The target was NADH dehydrogenase [ubiquinone] 1 alpha subcomplex assembly factor 3, from Rhodobacterales.

Target sequence: MEINEVSFNGQPPVDSYGPGFFRVSNIIHKGALFLTLKGSIDWTGLDDLAAIIENKDDYDVVFIGMGKEISPLPKAISNRLEKAGVPFEVMNSPSACRTYNVLLSEERRVGLAVLPI

Starting antibody Fv, numbered sequentially along each chain: VH: EVQLVESGGGLVQPGGSLRLSCAASGFTSSKYFMHWVRQAPGKGLEWVASIYSDGSRKYYADSVKGRFTISADTSKNTAYLQMNSLRAEDTAVYYCARGGYYSSYFLYMAYWGQGTLVTVSS VL: DIQMTQSPSSLSASVGDRVTITCRASQSVEILLAWYQQKPGKAPKLLIYSASRLQSGVPSRFSGSRSGTDFTLTISSLQPEDFATYYCQQSFRSSYTFGEGTKVEIK

Folding the sequences together gives this model.
Amino acid sequence: MEINEVSFNGQPPVDSYGPGFFRVSNIIHKGALFLTLKGSIDWTGLDDLAAIIENKDDYDVVFIGMGKEISPLPKAISNRLEKAGVPFEVMNSPSACRTYNVLLSEERRVGLAVLPI
Amino acid sequence: EVQLVESGGGLVQPGGSLRLSCAASGFTSSKYFMHWVRQAPGKGLEWVASIYSDGSRKYYADSVKGRFTISADTSKNTAYLQMNSLRAEDTAVYYCARGGYYSSYFLYMAYWGQGTLVTVSS
Amino acid sequence: DIQMTQSPSSLSASVGDRVTITCRASQSVEILLAWYQQKPGKAPKLLIYSASRLQSGVPSRFSGSRSGTDFTLTISSLQPEDFATYYCQQSFRSSYTFGEGTKVEIK
Repeated sequence: MEINEVSFNGQPPVDSYGPGFFRVSNIIHKGALFLTLKGSIDWTGLDDLAAIIENKDDYDVVFIGMGKEISPLPKAISNRLEKAGVPFEVMNSPSACRTYNVLLSEERRVGLAVLPI
Repeated sequence: EVQLVESGGGLVQPGGSLRLSCAASGFTSSKYFMHWVRQAPGKGLEWVASIYSDGSRKYYADSVKGRFTISADTSKNTAYLQMNSLRAEDTAVYYCARGGYYSSYFLYMAYWGQGTLVTVSS
Repeated sequence: DIQMTQSPSSLSASVGDRVTITCRASQSVEILLAWYQQKPGKAPKLLIYSASRLQSGVPSRFSGSRSGTDFTLTISSLQPEDFATYYCQQSFRSSYTFGEGTKVEIK
């Protein structure tokens, strides 16, 4: 496979984050961020579960970051993801980014769906 | 109904070999990690090896590297542990354990078999 | 490898007591920590996952919490069926390390 850049399983780690943004591959992403082995996917946040569901074969678990503070995933959302067979783990966004990076570095197939802090 | 059944345990001499099997049934997903965890008599749990369901991404504890080989056959829903160059300290009950595909079960050992005893003794 | 240090190694308590078991990770495991219960002669059972999430079918007297790399399993009112050994286990690194176990005995 021809690849212009080296990524873990074809997807980049999160380089850094701050209020309202994430840095990935030295590019600033404002707002919510969704990463899979396909790279960054257009995603507006938890109002767009279709993107997470449509890409579920790209990861064995997706880490869902709920923003600055830990917050439970709304039950309607978790029910839809479970019914669709989406394997997910919920945490605050900083923890999700760190967990994603570590597991990605061990070549685990992981996705990241994070709300900004 | 979800079930994991280990087999292949028994008595073996030091330096010998043994192959354990873990047959899974009742699971709805083909994507999972399978684990082998052992427990020596009167001791705690020790992780031994893990494999992703497609036969890729194998991990071993340092204590068994080079001697044990984990494998999987998705068509049979079965994982295997080939144990070579067995030592007395390998004496234990060997459990297979599995995460689920849904939710955070993927990352944890949500399902366990009953265990199979391996005794390494002259 | 990440070392998981449990304390105490054993304890005795009366029915109705509040029991607390701790587990310390040698480095961050975020929330990727589980607690298992094992009764003599039986396979382990998952109690708590993601540090604080209760597994389906587990009584609400069990709870888990985290403070940095310190994790706690609490049994709010010990019952006779809670006589068992409890293990923590991290899933953050692929070595899947277990704690040494805490044996809970009922007086």

All structures and binding outcomes here were computational predictions, and none was measured.

With heavy-chain K31R+Y102P introduced in the first step, predicted affinity for the target rose. In CDR-H1, K31 had formed a salt bridge with target D57 and hydrogen-bonded to its backbone. The arginine lay against D57 and bonded to the backbone of target K56 and Y59, a role suited to its broad guanidinium group. In CDR-H3, Y102 had only grazed target E82, and the proline had no steady contact at this stage. Neither substitution could be credited alone, and both entered the running best.

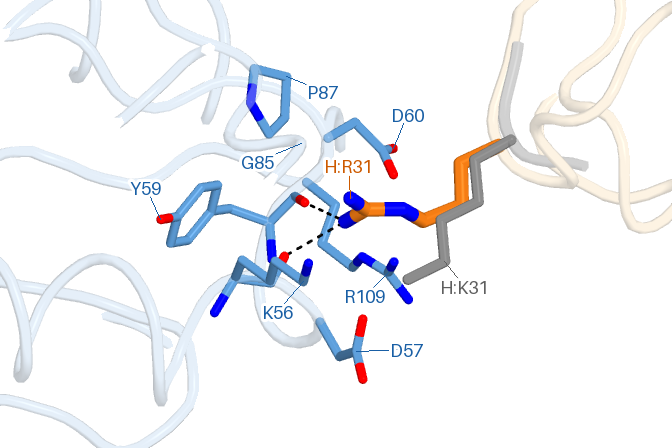
Heavy-chain K31R near target K56, D57, Y59 and D60, with the old side chain gray, the new one orange and target residues blue. Throughout, dashed lines are the polar contacts of just the one model drawn; the discussion ignores those that don't recur across predictions.

Carrying heavy-chain F106K + light-chain L32M, the binder was predicted to attach less firmly. F106 had rested against target D60, which the lysine hardly reached despite its complementary charge. The methionine kept the leucine's contact with target L103 but exchanged T99 for F63, and light-chain E30 stopped packing against target S95. Poorer packing at either substituted site could have been responsible, and the pair was dropped.

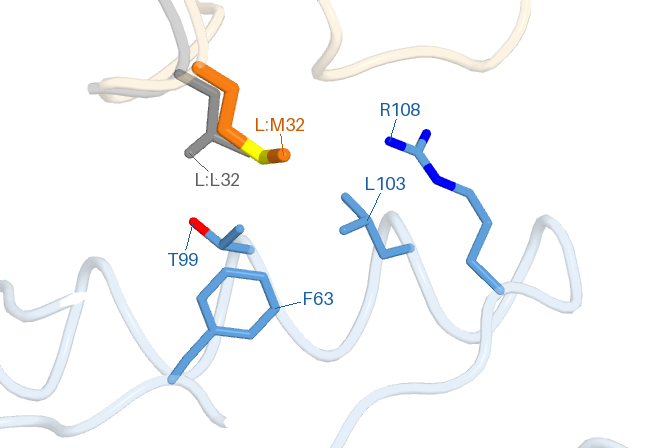
Light-chain L32M among target F63, T99, L103 and R108.

Light-chain S94A against the running best gave the predicted advantage to the variant. This CDR-L3 serine had hydrogen-bonded to target E106 through both backbone and side chain, and alanine retained only the backbone bond. The hydroxyl therefore seemed dispensable, although the contacts did not explain why removing it helped. S94A was carried forward.

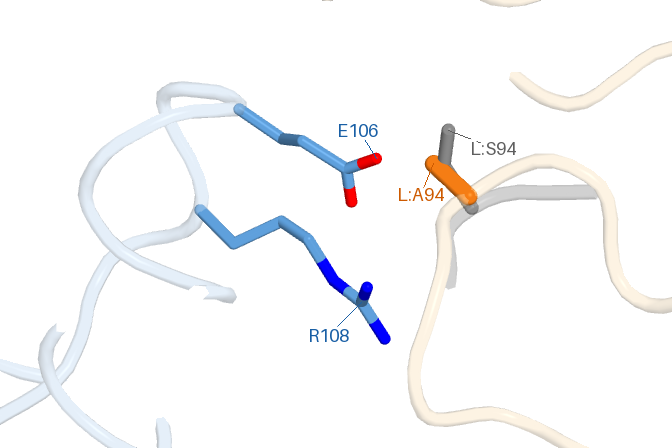
Light-chain S94A beside target E106 and R108.

Light-chain I31V+S50D was likely a large setback. I31 had packed against target M91, and S50 had hydrogen-bonded to E89 on the same target strand. The variant could not be placed reliably on the target, so its contacts were unknown. An aspartate facing E89 would plausibly be repelled, and valine offered less reach toward M91, but the step did not separate these effects. Neither was kept.

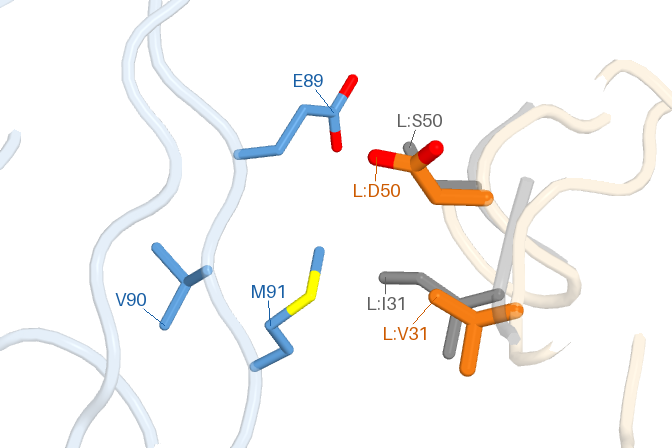
Light-chain I31V+S50D laid onto the earlier design's pose, near target E89, V90 and M91.

When heavy-chain Y52F was introduced, computed affinity fell. The CDR-H2 tyrosine had packed against target D60 and R109 and hydrogen-bonded to both, whereas phenylalanine kept only the packing with D60. Nearby, heavy-chain R57 traded its bond to the target E107 backbone for a salt bridge with D60. Since the substitution removed just a hydroxyl, that group's bonds to the charged pair probably mattered. The tyrosine stayed.

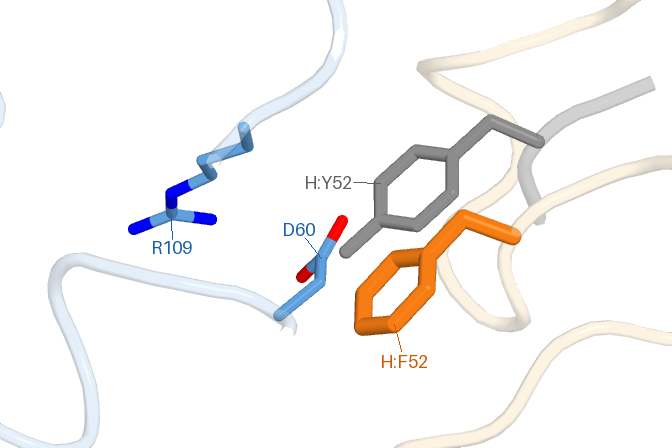
Heavy-chain Y52F next to target D60 and R109.

With heavy-chain Y52F + light-chain S50D, the binder was expected to hold on far less firmly. The original residues had bonded to target D60 and R109 and to target E89, respectively, and no trustworthy arrangement emerged for the variant. The loss exceeded that from Y52F alone, which implicated S50D and again suggested repulsion from E89. The running best was unchanged.

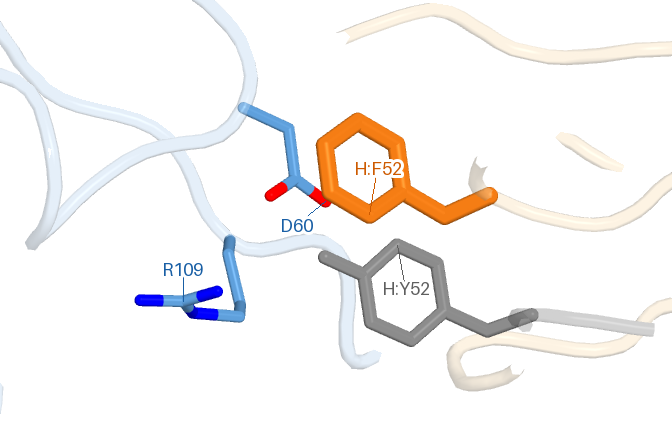
Heavy-chain Y52F, one substitution of this pair, with target D60 and R109.

Comparing light-chain I31L+S91G with the running best gave the running best a large predicted advantage. Leucine only brushed target V90 and M91, where isoleucine had packed against M91, and glycine preserved the serine's backbone hydrogen bond to target R108. Different branching may have spoiled the fit at position 31, or glycine may have loosened CDR-L3. Both substitutions were discarded.

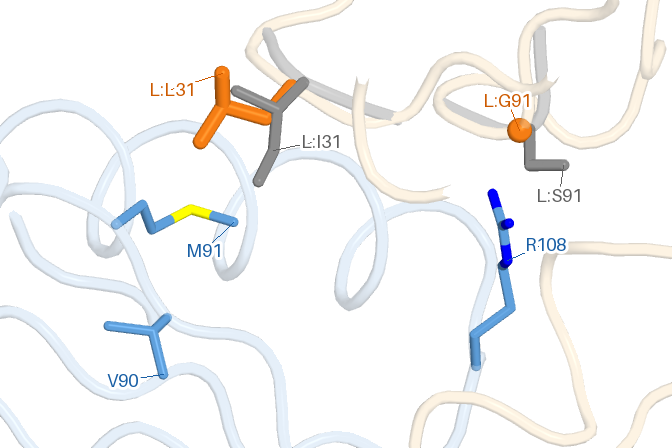
Light-chain I31L+S91G with target V90, M91 and R108.

Heavy-chain Y108V was likely a wash. The tyrosine had made only glancing contact with target E89, and the valine had no lasting partner, while light-chain R53 gained a salt bridge to E89. The aromatic ring apparently contributed little here, but with no gain predicted, the running best retained it.

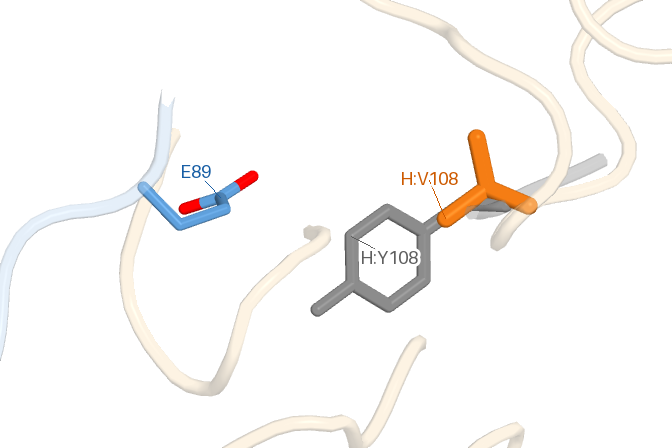
Heavy-chain Y108V near target E89.

With light-chain S91D in place, modelled affinity fell sharply. The backbone bond from this position to target R108 survived, but the binder shifted on the target. Heavy-chain L107 came away from target F63 and light-chain E30 lost its packing with target R98, though some contacts formed elsewhere. An acid near an arginine might have looked attractive, but this step and the one containing S91G hinted that serine better supported the loop's shape. S91D was rejected.

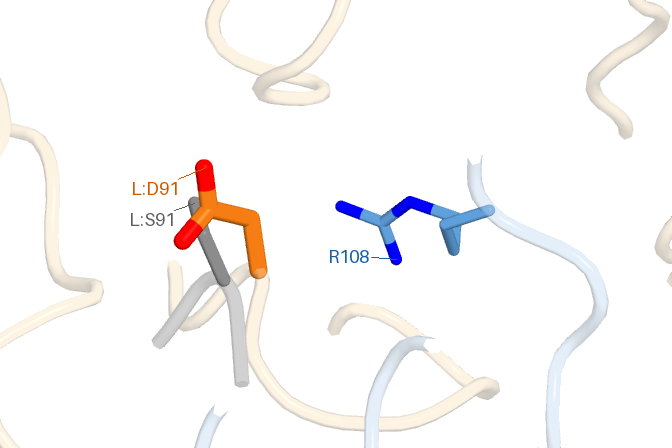
Light-chain S91D beside target R108.

Carrying heavy-chain Y105K, the binder was predicted to attach more firmly. Neither tyrosine nor lysine touched the target consistently, so direct contact did not explain the gain. However, neighboring heavy-chain S104 now packed against and hydrogen-bonded to target E89, and heavy-chain R31 regained packing with target D57. The lysine may have adjusted CDR-H3 or suited the acidic surface nearby. It joined the running best.

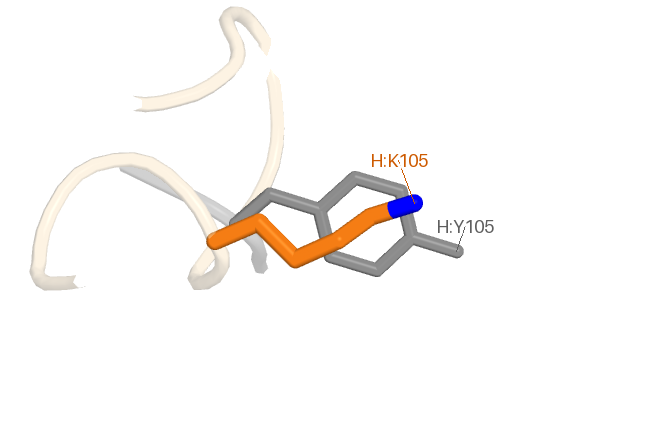
Heavy-chain Y105K, with no target residue close enough to be drawn.

Heavy-chain R57K versus the running best was a tie in predicted binding. Arginine had bonded to the backbone of target E107 and lain against target R109, close to a like charge. Lysine simply packed against E107, and heavy-chain R31 rearranged its contacts around target K56 and D57. Relief from repulsion may have offset the lost interactions. R57 was retained.

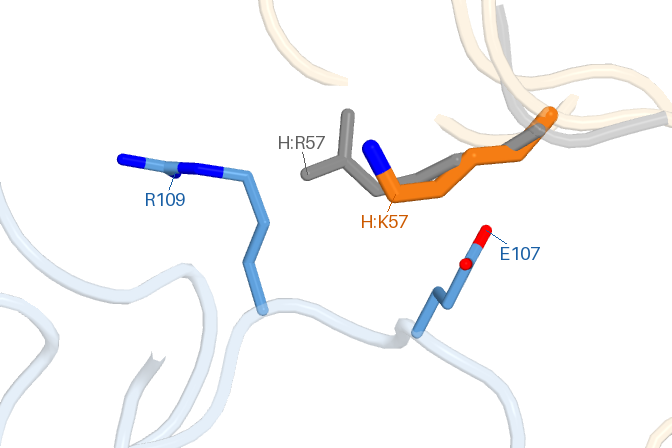
Heavy-chain R57K with target E107 and R109.

Heavy-chain F106G + light-chain R93F was a predicted setback. Glycine gave up the packing of F106 against target D60 and V61, and heavy-chain P102 lost hold of target G85 and P87. The new light-chain phenylalanine still lay against target V102 but could not replace the arginine's salt bridge with target E106. Either loss could have mattered, and the pair was set aside.

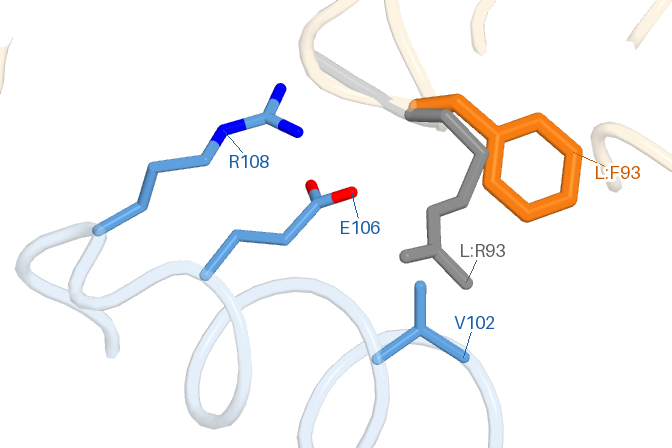
Light-chain R93F near target V102, E106 and R108.

Once heavy-chain S103Y+L107Y was introduced, predicted affinity dropped. S103 had only skimmed target V61 and P87, whereas Y103 packed against target E82 and G85 and bonded to the E82 backbone. Y107 kept the leucine's contact with target V61 but left F63 for L103 and R108. Meanwhile, heavy-chain S104 lost its hydrogen bond to target E89, and heavy-chain R31 its salt bridge to target D57. The bulky rings apparently displaced interactions worth more than those they added, and neither was adopted.

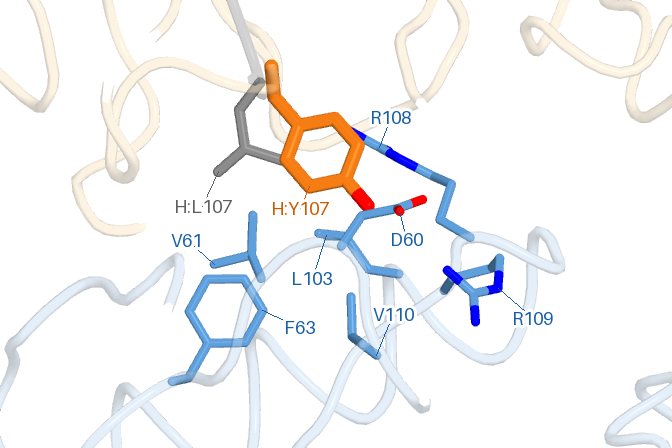
Heavy-chain L107Y among target V61, F63, L103 and R108.

Bearing heavy-chain R31K+P102F, the binder was expected to attach about as firmly as before. Lysine kept the salt bridge to target D60 but lacked the arginine's contacts with target D57 and Y59. Phenylalanine touched target G85, where proline had touched both G85 and P87. These positions seemed to allow some latitude, at least in combination, and the running best stood.

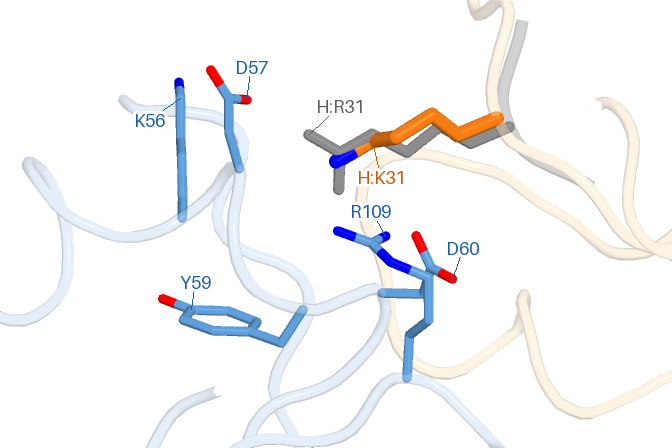
Heavy-chain R31K near target D57, Y59, D60 and R109.

Set against the running best, heavy-chain R31K + light-chain Y96R produced a computed tie. Lysine again lost target D57, but held both the D60 salt bridge and the bond to the target Y59 backbone. Light-chain Y96 had scarcely reached target R108, and its replacement put a like charge near that residue without an evident net cost. Neither substitution was carried forward.

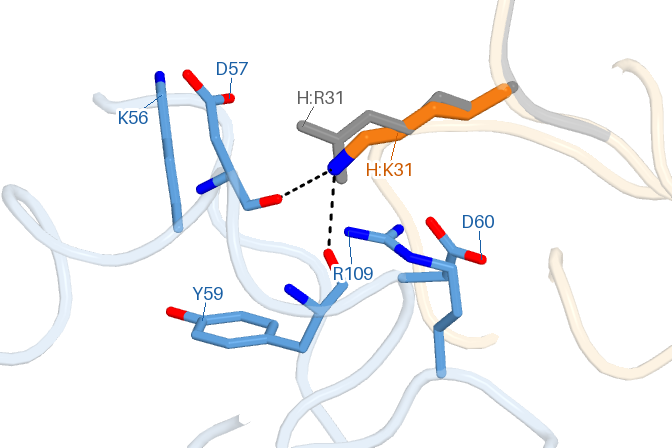
Heavy-chain R31K, from the pair with light-chain Y96R, beside target D57, Y59 and D60.

Heavy-chain R31N was likely a setback. Arginine had formed salt bridges with target D57 and D60, while the shorter, neutral asparagine found no stable contact. Several CDR-H3 contacts also lapsed, including the bond from heavy-chain S104 to target E89. Taken with the ties involving lysine, this suggested that the acidic patch favored a long, positively charged side chain. R31 remained.

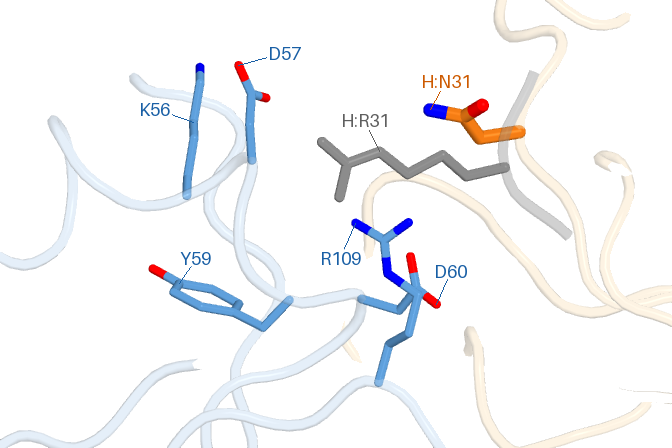
Heavy-chain R31N facing target K56, D57, Y59 and D60.

With light-chain R93G introduced, predicted affinity fell steeply. Arginine had packed against target V102 and formed a salt bridge with target E106, whereas glycine offered only a backbone bond to target R108. Heavy-chain R31 and Y52 also lost their polar links to target D60. The milder loss in the step containing R93F, which preserved V102 packing, suggested that bulk mattered as well as charge, though glycine's flexibility may have contributed. The substitution was not kept.

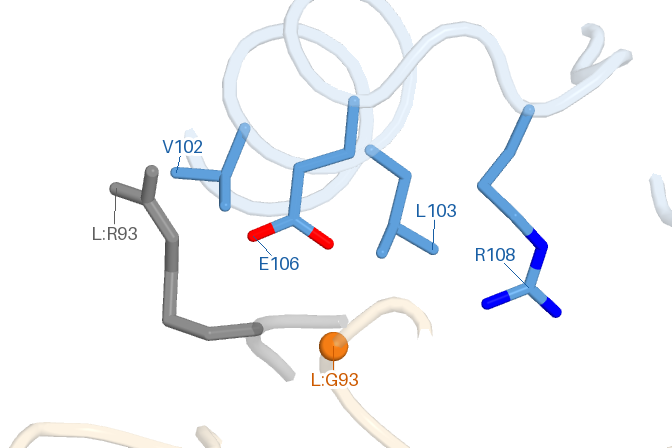
Light-chain R93G beside target V102, L103, E106 and R108.

The overall best design carried heavy-chain K31R+Y102P+Y105K and light-chain S94A. It was predicted to bind far better than the starting antibody, and its interface was modelled with confidence.

Final sequence: VH: EVQLVESGGGLVQPGGSLRLSCAASGFTSSRYFMHWVRQAPGKGLEWVASIYSDGSRKYYADSVKGRFTISADTSKNTAYLQMNSLRAEDTAVYYCARGGYPSSKFLYMAYWGQGTLVTVSS VL: DIQMTQSPSSLSASVGDRVTITCRASQSVEILLAWYQQKPGKAPKLLIYSASRLQSGVPSRFSGSRSGTDFTLTISSLQPEDFATYYCQQSFRASYTFGEGTKVEIK

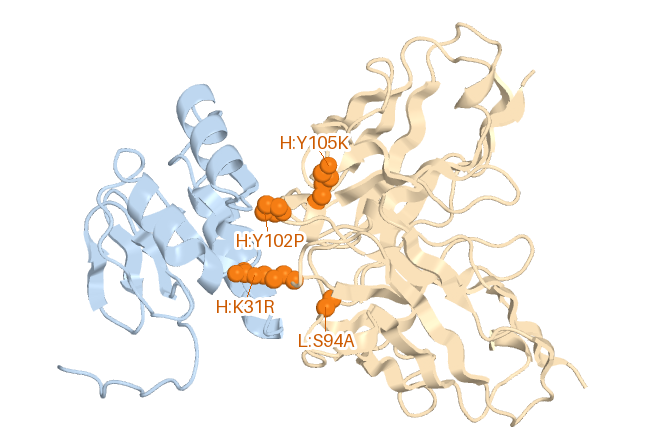
The whole final complex, with the target pale blue, the binder pale orange and side chains that differ from the start as orange spheres.

On the heavy chain, the predictions favored a long cation at position 31 for target D57 and D60, and a tyrosine at 52 whose hydroxyl could reach target D60 and R109. Phenylalanine at 106 and leucine at 107 covered target D60, V61 and F63, with S104 bonding to target E89, although 106 and 107 were only changed alongside other positions. Lysine was preferred to tyrosine at 105 without any steady contact of its own. Positions 57, 102 and 108 appeared more forgiving.

On the light chain, the predictions favored arginine at 93, combining packing against target V102 with a charge for target E106. Serine was retained at 50, facing target E89, and at 91, whose backbone held target R108, while alanine was preferred at 94. Hydrophobic I31 and L32 met target M91, T99 and L103, with support only from paired substitutions. Light-chain E30 and F92 also engaged the target helix but were never varied.

The predictions argued most strongly against acids at light-chain 50 or 91 and against glycine at light-chain 93, and possibly at 91. They also disfavored losing the heavy-chain 52 hydroxyl, placing a short neutral residue at heavy-chain 31, or crowding heavy-chain 103 and 107 with tyrosines together.